# Substitutions in a 92-residue minibinder against an HsdR N-terminal domain protein

The target was a type I restriction enzyme HsdR N-terminal domain-containing protein from Rikenellaceae, and the sequence used may be one domain of it.

Target sequence: MNYPTLNFPSIQLRARRSVGGRTEVYDKVRAKWLVLTPEEWVRQHVVDFMLTQCGFLPQQIVEEYPVGINGMSQRADIVALDCNARPYVVVECKEPGVKICDDVLRQVVRYNSILGCEYIVITNGITTYGYHREGNSYTPIDAFPHQRA

Starting minibinder: NSATETFELPDGRTLDVTYDADEGQLVIEDDAGDSIEWEFSLESGDTLNVIVFLEVTEDDGTTYEYEAVVDFKVVDGKLKVDSELTLLSTTV

Predicted structure:
């Protein structure tokens, strides 16, 4: 398991060895142990950043958020809710070795056509792209979205 | 650039903490066979802090709780290690 330094503040993780000998980390949001993968490394950093720096509460962060597609079960990686419990930010996390390309952006935009989040974010922990949605338009943003004042 | 810290416990068991800074890989091995927990953080500049929590039970039922702290840091291209093993408690 690789632990590259990311362009997010460092975090402290609880870890254990599973029965199968793999490293697991404790996800405070879902209150369960997860196998530590390169993508999970990124996700744990992003979730911690959202909780400690962006003003979200743990109950406002939903991981593996169901996307309401008839006949197909899809899940958005992370959805942060606003103070009215409505989808507000959707975040897609990739492992650090994956380049963020147009296919990833299209995937997140497709999820957001159903979710209706005001913000989308795509990150591999090294490079992060964010966009503000106004109607059918997406405009780049220069800071990670914060919970509404 | 890799380093291993080995802690030898009073009962002859060992705990090995290995960090490969080039691969970004942390490996924790013990010969106790039990579940082992640790906390870790990777700081900027190739600094890794690890705290390993160990529970060891001897044949007479005495249980020892240890804390092994291992700090890895790249200084002038070389991986340096500082470590400390602390006995936290004894339960008979």
């Amino acid at each position: 398991m690789n632990y590259p330094t990311l362009n997010f503040p460092s975090i402290q993780l609880r870890a254990r060895r599973s029965v199968g000998g793999r490293t697991e980390v404790y996800d405070k949001v879902r209150a369960k142990w997860l196998v530590l993968t390169p993508e999970e490394w990124v996700r744990q950093h992003v979730v911690d950043f959202m909780l400690t720096q962006c003003g979200f509460l743990p109950q406002q962060i939903v991981e593996e958020y169901p996307v309401g597609i008839n006949g197909m079960s899809q899940r958005a990686d992370i959805v942060a809710l606003d103070c009215n419990a409505r989808p507000y930010v959707v975040v897609e996390c990739k492992e650090p070795g994956v380049k963020i390309c147009d296919d990833v952006l299209r995937q997140v935009v497709r999820y957001n056509s159903i979710l209706g989040c005001e913000y989308i974010v795509i990150t591999n922990g090294i490079t992060t792209y964010g966009y503000h949605r106004e109607g059918n338009s997406y405009t780049p943003i220069d800071a990670f979205p914060h919970q509404r004042a | 650039n890799s380093a291993t810290e080995t802690f030898e416990l009073p009962d002859g068991r060992t705990l090995d903490v290995t960090y490969d800074a080039d691969e970004g890989q942390l490996v924790i091995e013990d010969d106790a066979g039990d579940s082992i927990e640790w906390e870790f953080s990777l700081e900027s500049g190739d600094t890794l802090n690890v705290i390993v929590f160990l529970e060891v039970t001897e044949d007479d039922g005495t249980t020892y709780e240890y804390e092994a702290v291992v700090d890895f840091k790249v200084v002038d291209g070389k991986l340096k290690v500082d470590s400390e093993l602390t006995l936290l408690s004894t339960t008979v």

All structures and binding effects described here were computed from model-generated interfaces; none was measured.

## 1. S41T

The first mutant carried S41T in the starting design, and its predicted binding was greatly reduced. S41 lies on the binder's fourth strand, where its small polar side chain rested against the target's Q12. With threonine there, the model no longer settled on a trustworthy arrangement of the two proteins. Threonine keeps the hydroxyl and adds only a methyl group, so the contacts do not explain so large a loss. The starting design remained the running best.

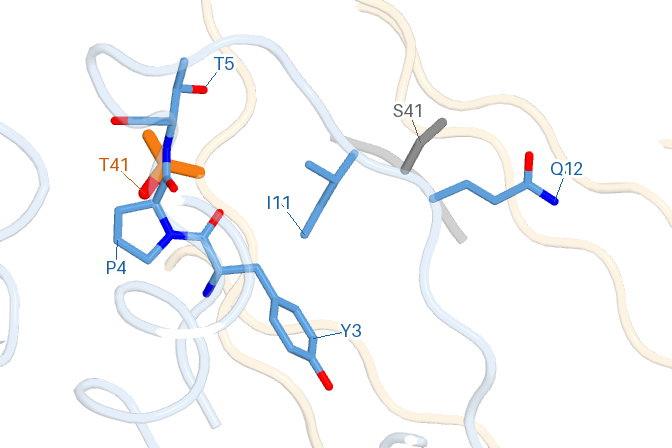
Close-up of S41T, the variant laid onto the earlier design's pose, with the old side chain in gray, the new one in orange and the target's Y3, P4, T5, I11 and Q12 in blue. Only one of the repeated predictions is pictured each time, with dashes for its possible hydrogen bonds; the text goes by what most predictions agree on, which may be fewer bonds.

## 2. G45P

G45P, also made in the starting design, was computed to be favorable. Position 45 is in a loop just after the fourth strand, and its glycine had no steady contact with the target. The proline that replaced it lay against the target's T5. The likely reason is that proline offers a nonpolar surface where glycine had no side chain at all. G45P was carried forward as the new running best.

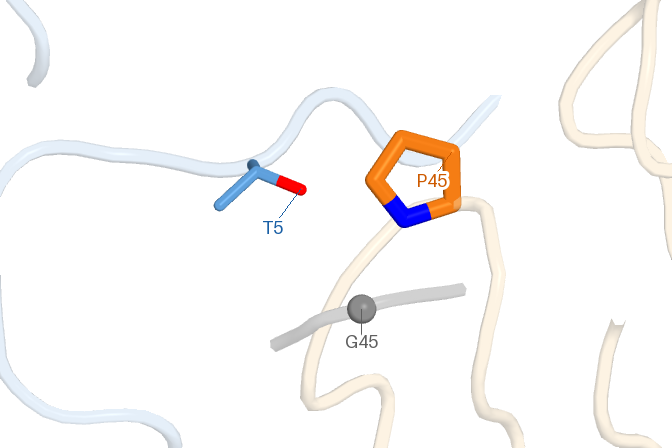
Close-up of G45P, the old binder laid onto the new pose, with the target's T5.

## 3. W38R

In the G45P background, W38R greatly reduced predicted binding. W38, on the fourth strand, covered the target's A15, R16 and T23 with its broad aromatic side chain, while its backbone was hydrogen-bonded to the backbone of A15. The arginine mutant gave no binding arrangement that could be relied on. A plausible cause is the exchange of a large aromatic group for a positive charge beside a target strand already rich in arginine. The substitution was dropped.

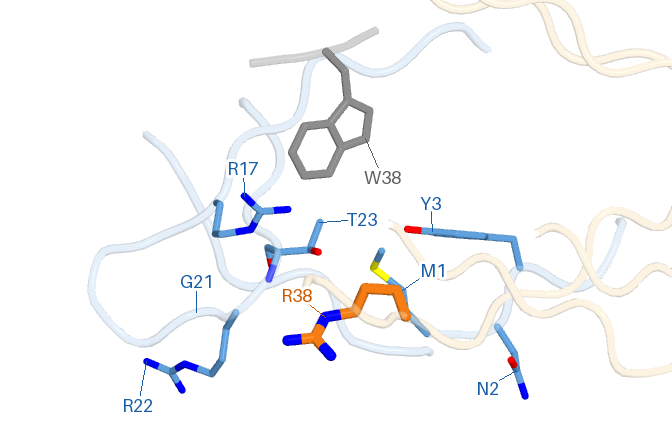
Close-up of W38R, the variant laid onto the earlier design's pose, with the target's M1, N2, Y3, R17, G21, R22 and T23.

## 4. I28G

The next substitution, I28G, was computed to be strongly unfavorable. I28 is on the binder's third strand, and its backbone formed a hydrogen bond to the target's R17. Glycine also has a backbone that could in principle form this bond, yet the modelled complex lost its definition. Loss of the whole hydrophobic side chain is the probable cause, although that side chain had no listed contact with the target. The running best still carried G45P alone.

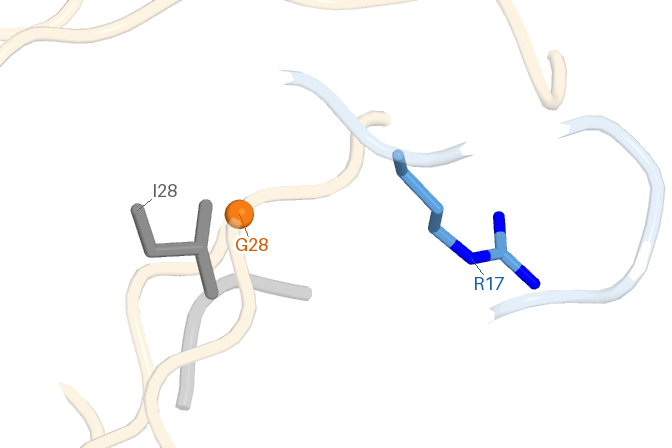
Close-up of I28G, with the target's R17.

## 5. G24A

Predicted binding was improved by G24A. Residue 24 begins the third strand, where its backbone was hydrogen-bonded to the backbone of the target's Y3, and alanine kept that bond. The added methyl group made no recorded contact of its own, and L42 of the binder no longer touched the target's W41. The contacts therefore do not account for the gain. G24A joined G45P in the running best.

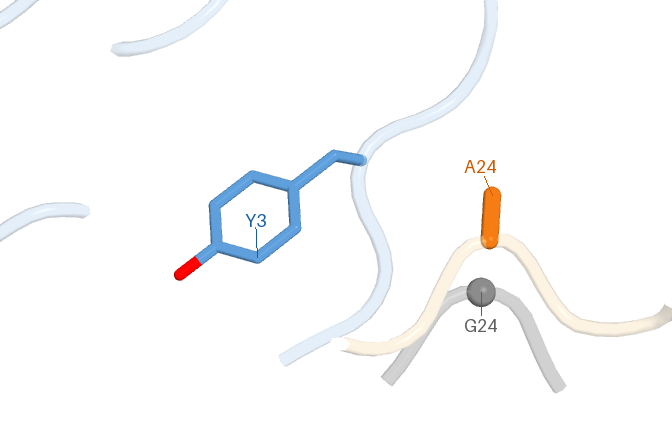
Close-up of G24A, with the target's Y3.

## 6. E37Q

Made in the G45P/G24A design, E37Q caused a large reduction in predicted binding. E37, on the fourth strand, lay against the target's R16 and W33. Glutamine is nearly the same size as glutamate but is uncharged, and with it the model found no dependable interface. This suggests that the negative charge mattered next to the positively charged R16. The glutamate was retained.

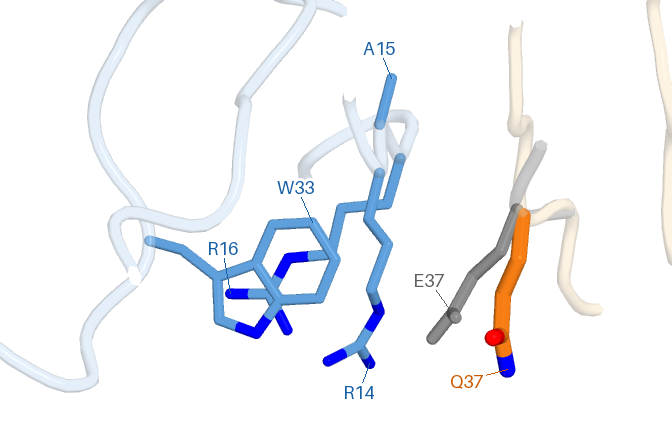
Close-up of E37Q, the variant laid onto the earlier design's pose, with the target's R14, A15, R16 and W33.

## 7. F40W

F40W likewise left predicted binding greatly reduced. F40 sits near the middle of the fourth strand's contact surface, where its ring met the target's Y3, L13, A15 and W41 and its backbone was hydrogen-bonded to that of L13. Tryptophan is also aromatic and hydrophobic, but the mutant yielded no well-defined complex. The larger side chain probably did not fit among these four residues. F40 stayed in the running best.

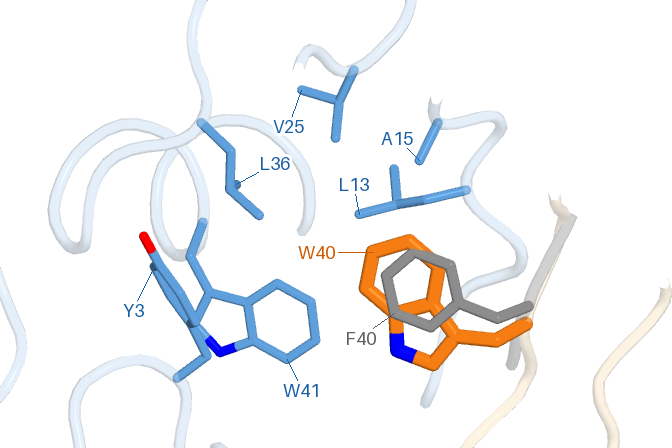
Close-up of F40W, with the target's Y3, L13, A15, V25, L36 and W41.

## 8. E39W

With E39W, predicted binding was essentially unchanged. E39, on the fourth strand, had been hydrogen-bonded to the target's Q12 and in contact with R14. Tryptophan gave up the hydrogen bond but lay against both residues. Elsewhere, the binder's L42 gained contacts with T5 and W41, while E23 lost its backbone hydrogen bond to N2, E37 its contact with R16, and F40 its contact with Y3. Aromatic surface seems to have offset the lost polar contact, and the substitution was not carried forward.

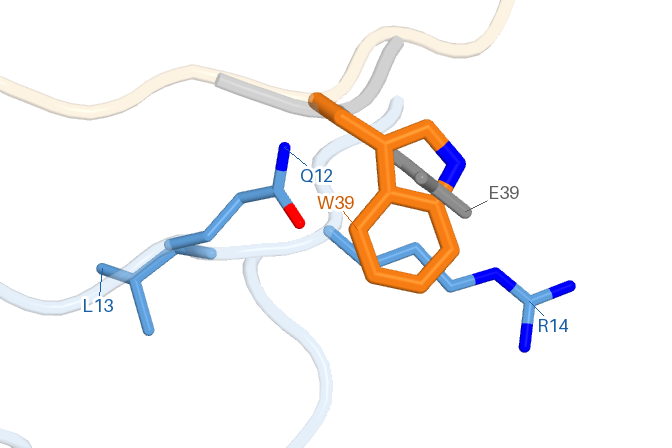
Close-up of E39W, with the target's Q12, L13 and R14.

## 9. L26D

L26D was computed to be strongly unfavorable. L26, on the third strand, made only light contact with the target's M1 and Y3. Aspartate in its place left the model without a credible pose. A charged group is probably poorly suited to a site beside a methionine and a tyrosine, even one where the original contact was slight. The leucine was kept.

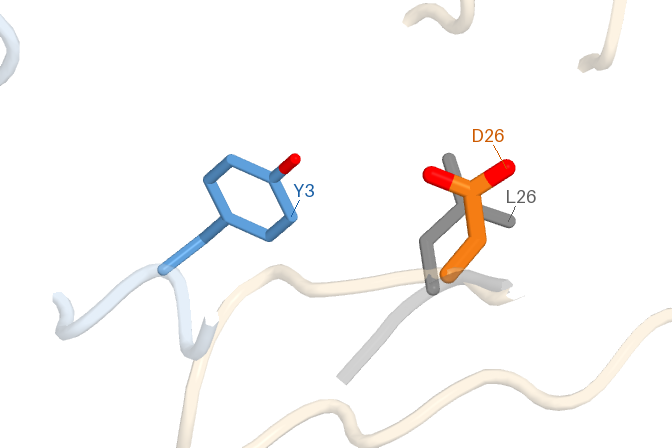
Close-up of L26D, the variant laid onto the earlier design's pose, with the target's Y3.

## 10. I28V

At position 28, now in the G45P/G24A design, I28V reduced predicted binding, though less severely than I28G had. Valine is only slightly smaller than isoleucine, but the backbone hydrogen bond to the target's R17 gave way to a light touch. The binder also lost the E23 backbone hydrogen bond to N2 and the E37 contact with R16, while L42 regained W41. Together, the two mutants suggest that the full bulk of isoleucine helps at this position. The running best did not change.

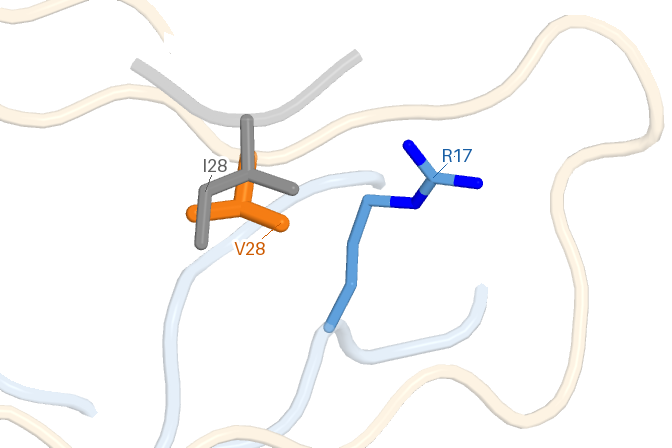
Close-up of I28V, with the target's R17.

## 11. S41T

S41T was tested again, this time in the G45P/G24A design, and predicted binding was improved. T41 made light contacts with the target's S10, I11 and Q12, whereas S41 had rested on Q12 alone. In exchange, the neighboring E39 lost its hydrogen bond to Q12. The result was the reverse of that in the starting design, and the contacts do not show why; nor can the change be assigned to G45P or G24A separately. The running best became G45P/G24A/S41T.

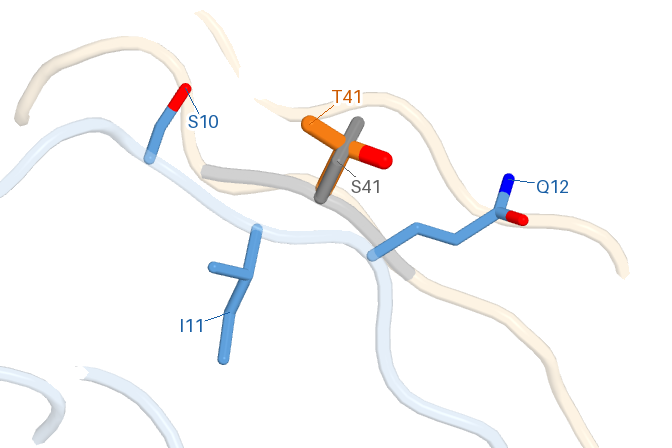
Close-up of S41T, with the target's S10, I11 and Q12.

## 12. W38Y

In this triple mutant, W38Y reduced predicted binding. Tyrosine preserved the backbone hydrogen bond to A15 and the contacts with A15 and R16, but no longer reached T23. The binder's S35 gained a side-chain hydrogen bond to the backbone of R17, which did not make up the difference. Tyrosine's smaller aromatic surface is the likely reason, consistent with the greater loss seen for W38R. Tryptophan was retained.

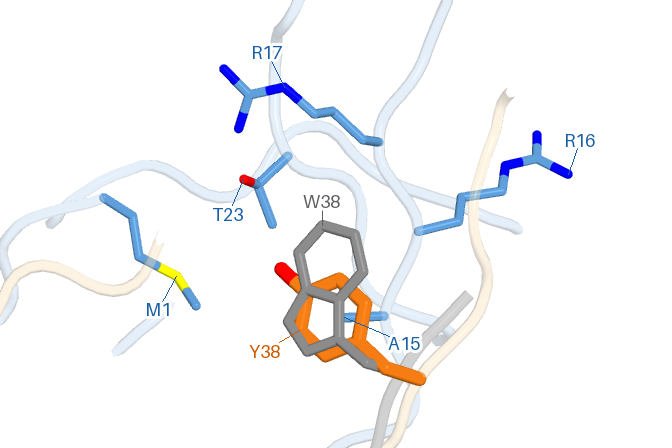
Close-up of W38Y, with the target's M1, A15, R16, R17 and T23.

## 13. E39R

E39R was followed by a large drop in predicted binding. In the running best, E39 lay against the target's Q12 and R14; with arginine there, no reliable arrangement emerged. Repulsion between the new positive charge and R14 is a reasonable explanation, since uncharged tryptophan had been tolerated at the same position. The substitution was set aside.

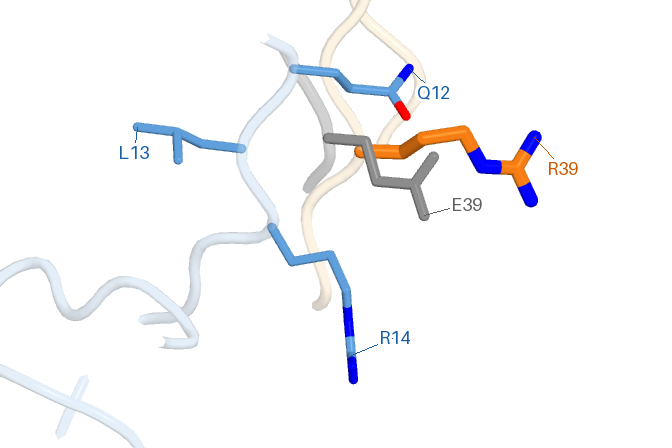
Close-up of E39R, the variant laid onto the earlier design's pose, with the target's Q12, L13 and R14.

## 14. E39F

E39F left predicted binding essentially unchanged. Like E39 before it, F39 lay against Q12 and R14. L42 gained contacts with the target's P4, T5 and W41, but the backbone hydrogen bonds from E23 to N2 and from I36 to R17 were lost, as was the contact between F40 and Y3. As with E39W, an uncharged aromatic group appears to be an acceptable partner for Q12 and R14. The running best was not altered.

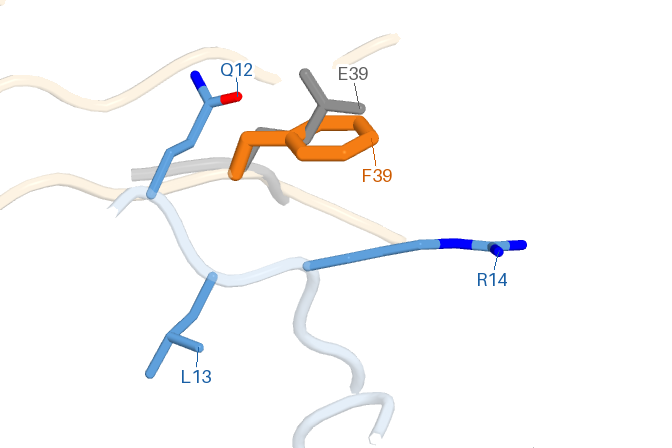
Close-up of E39F, with the target's Q12, L13 and R14.

## 15. D30G

For D30G, predicted binding was again about the same. D30, on the third strand, formed a salt bridge with the target's R17, and glycine left only a faint contact there. The backbone hydrogen bond between I36 and R17 also disappeared. The salt bridge therefore seems to have contributed little to the predicted binding, despite its favorable pairing of charges. D30 remained in place.

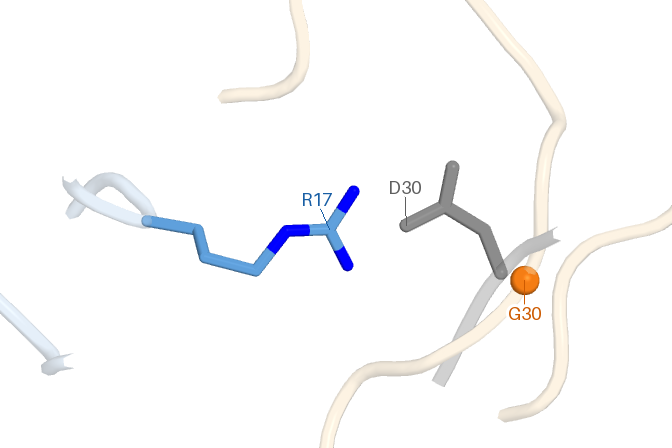
Close-up of D30G, with the target's R17.

## 16. E37H

E37H was computed to be strongly unfavorable. Histidine still lay against the target's R16 but lost W33, and the backbone hydrogen bond between I36 and R17 was missing, while L42 gained W41. As with E37Q, the glutamate's negative charge had been removed beside R16, which probably explains much of the loss. The substitution was rejected.

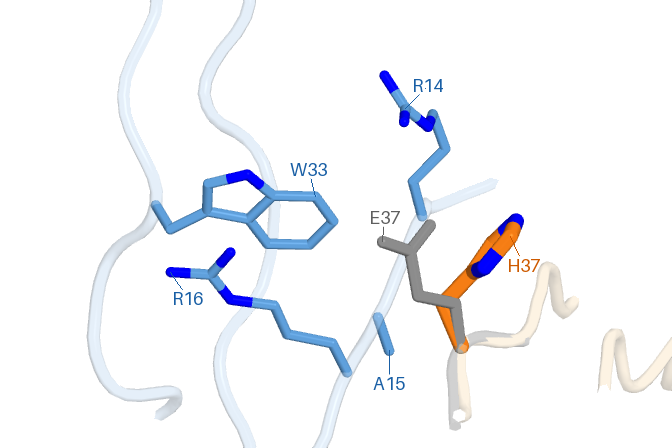
Close-up of E37H, with the target's R14, A15, R16 and W33.

## The final design

The overall best was the triple mutant G45P/G24A/S41T, whose predicted binding was greatly improved over that of the starting design and whose modelled interface was well defined.

Final minibinder: NSATETFELPDGRTLDVTYDADEAQLVIEDDAGDSIEWEFTLESPDTLNVIVFLEVTEDDGTTYEYEAVVDFKVVDGKLKVDSELTLLSTTV

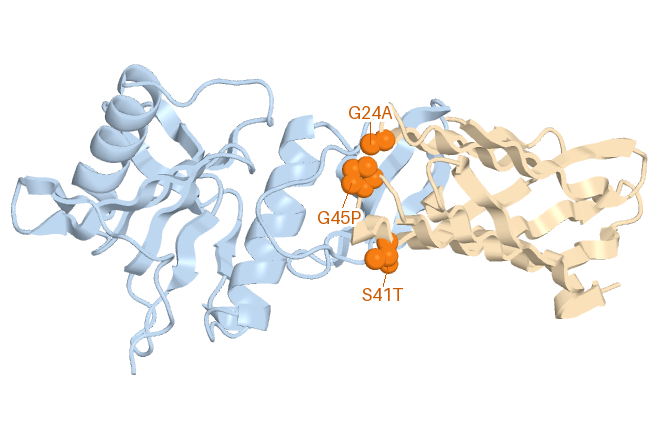
The whole final complex, with the target in pale blue, the binder in pale orange and the side chains that differ from the start as orange spheres.

## What this target favored in a binder

The predictions favored a fourth binder strand that paired with the target's strand around L13 to R17 and presented a specific side chain at each position. W38 was best left as tryptophan, since both tyrosine and arginine reduced predicted binding. F40 was favored over the larger tryptophan among Y3, L13, A15 and W41. At position 37, glutamate was preferred beside R16 and W33, and neither glutamine nor histidine replaced it.

Position 39 was more permissive: glutamate, tryptophan and phenylalanine were predicted to be about equal, whereas arginine was strongly unfavorable. On the third strand, the predictions favored isoleucine at 28 and a hydrophobic residue over aspartate at 26. The D30 salt bridge with R17 appeared dispensable.

Smaller changes at the edges also helped. Alanine at 24 and proline at 45 each improved predicted binding in the one background where they were tested. Threonine at 41 was favorable only after both were present, so its value seems to depend on context. Above all, the predictions advised against adding positive charge opposite the target's arginines, and against removing the negative charge at position 37.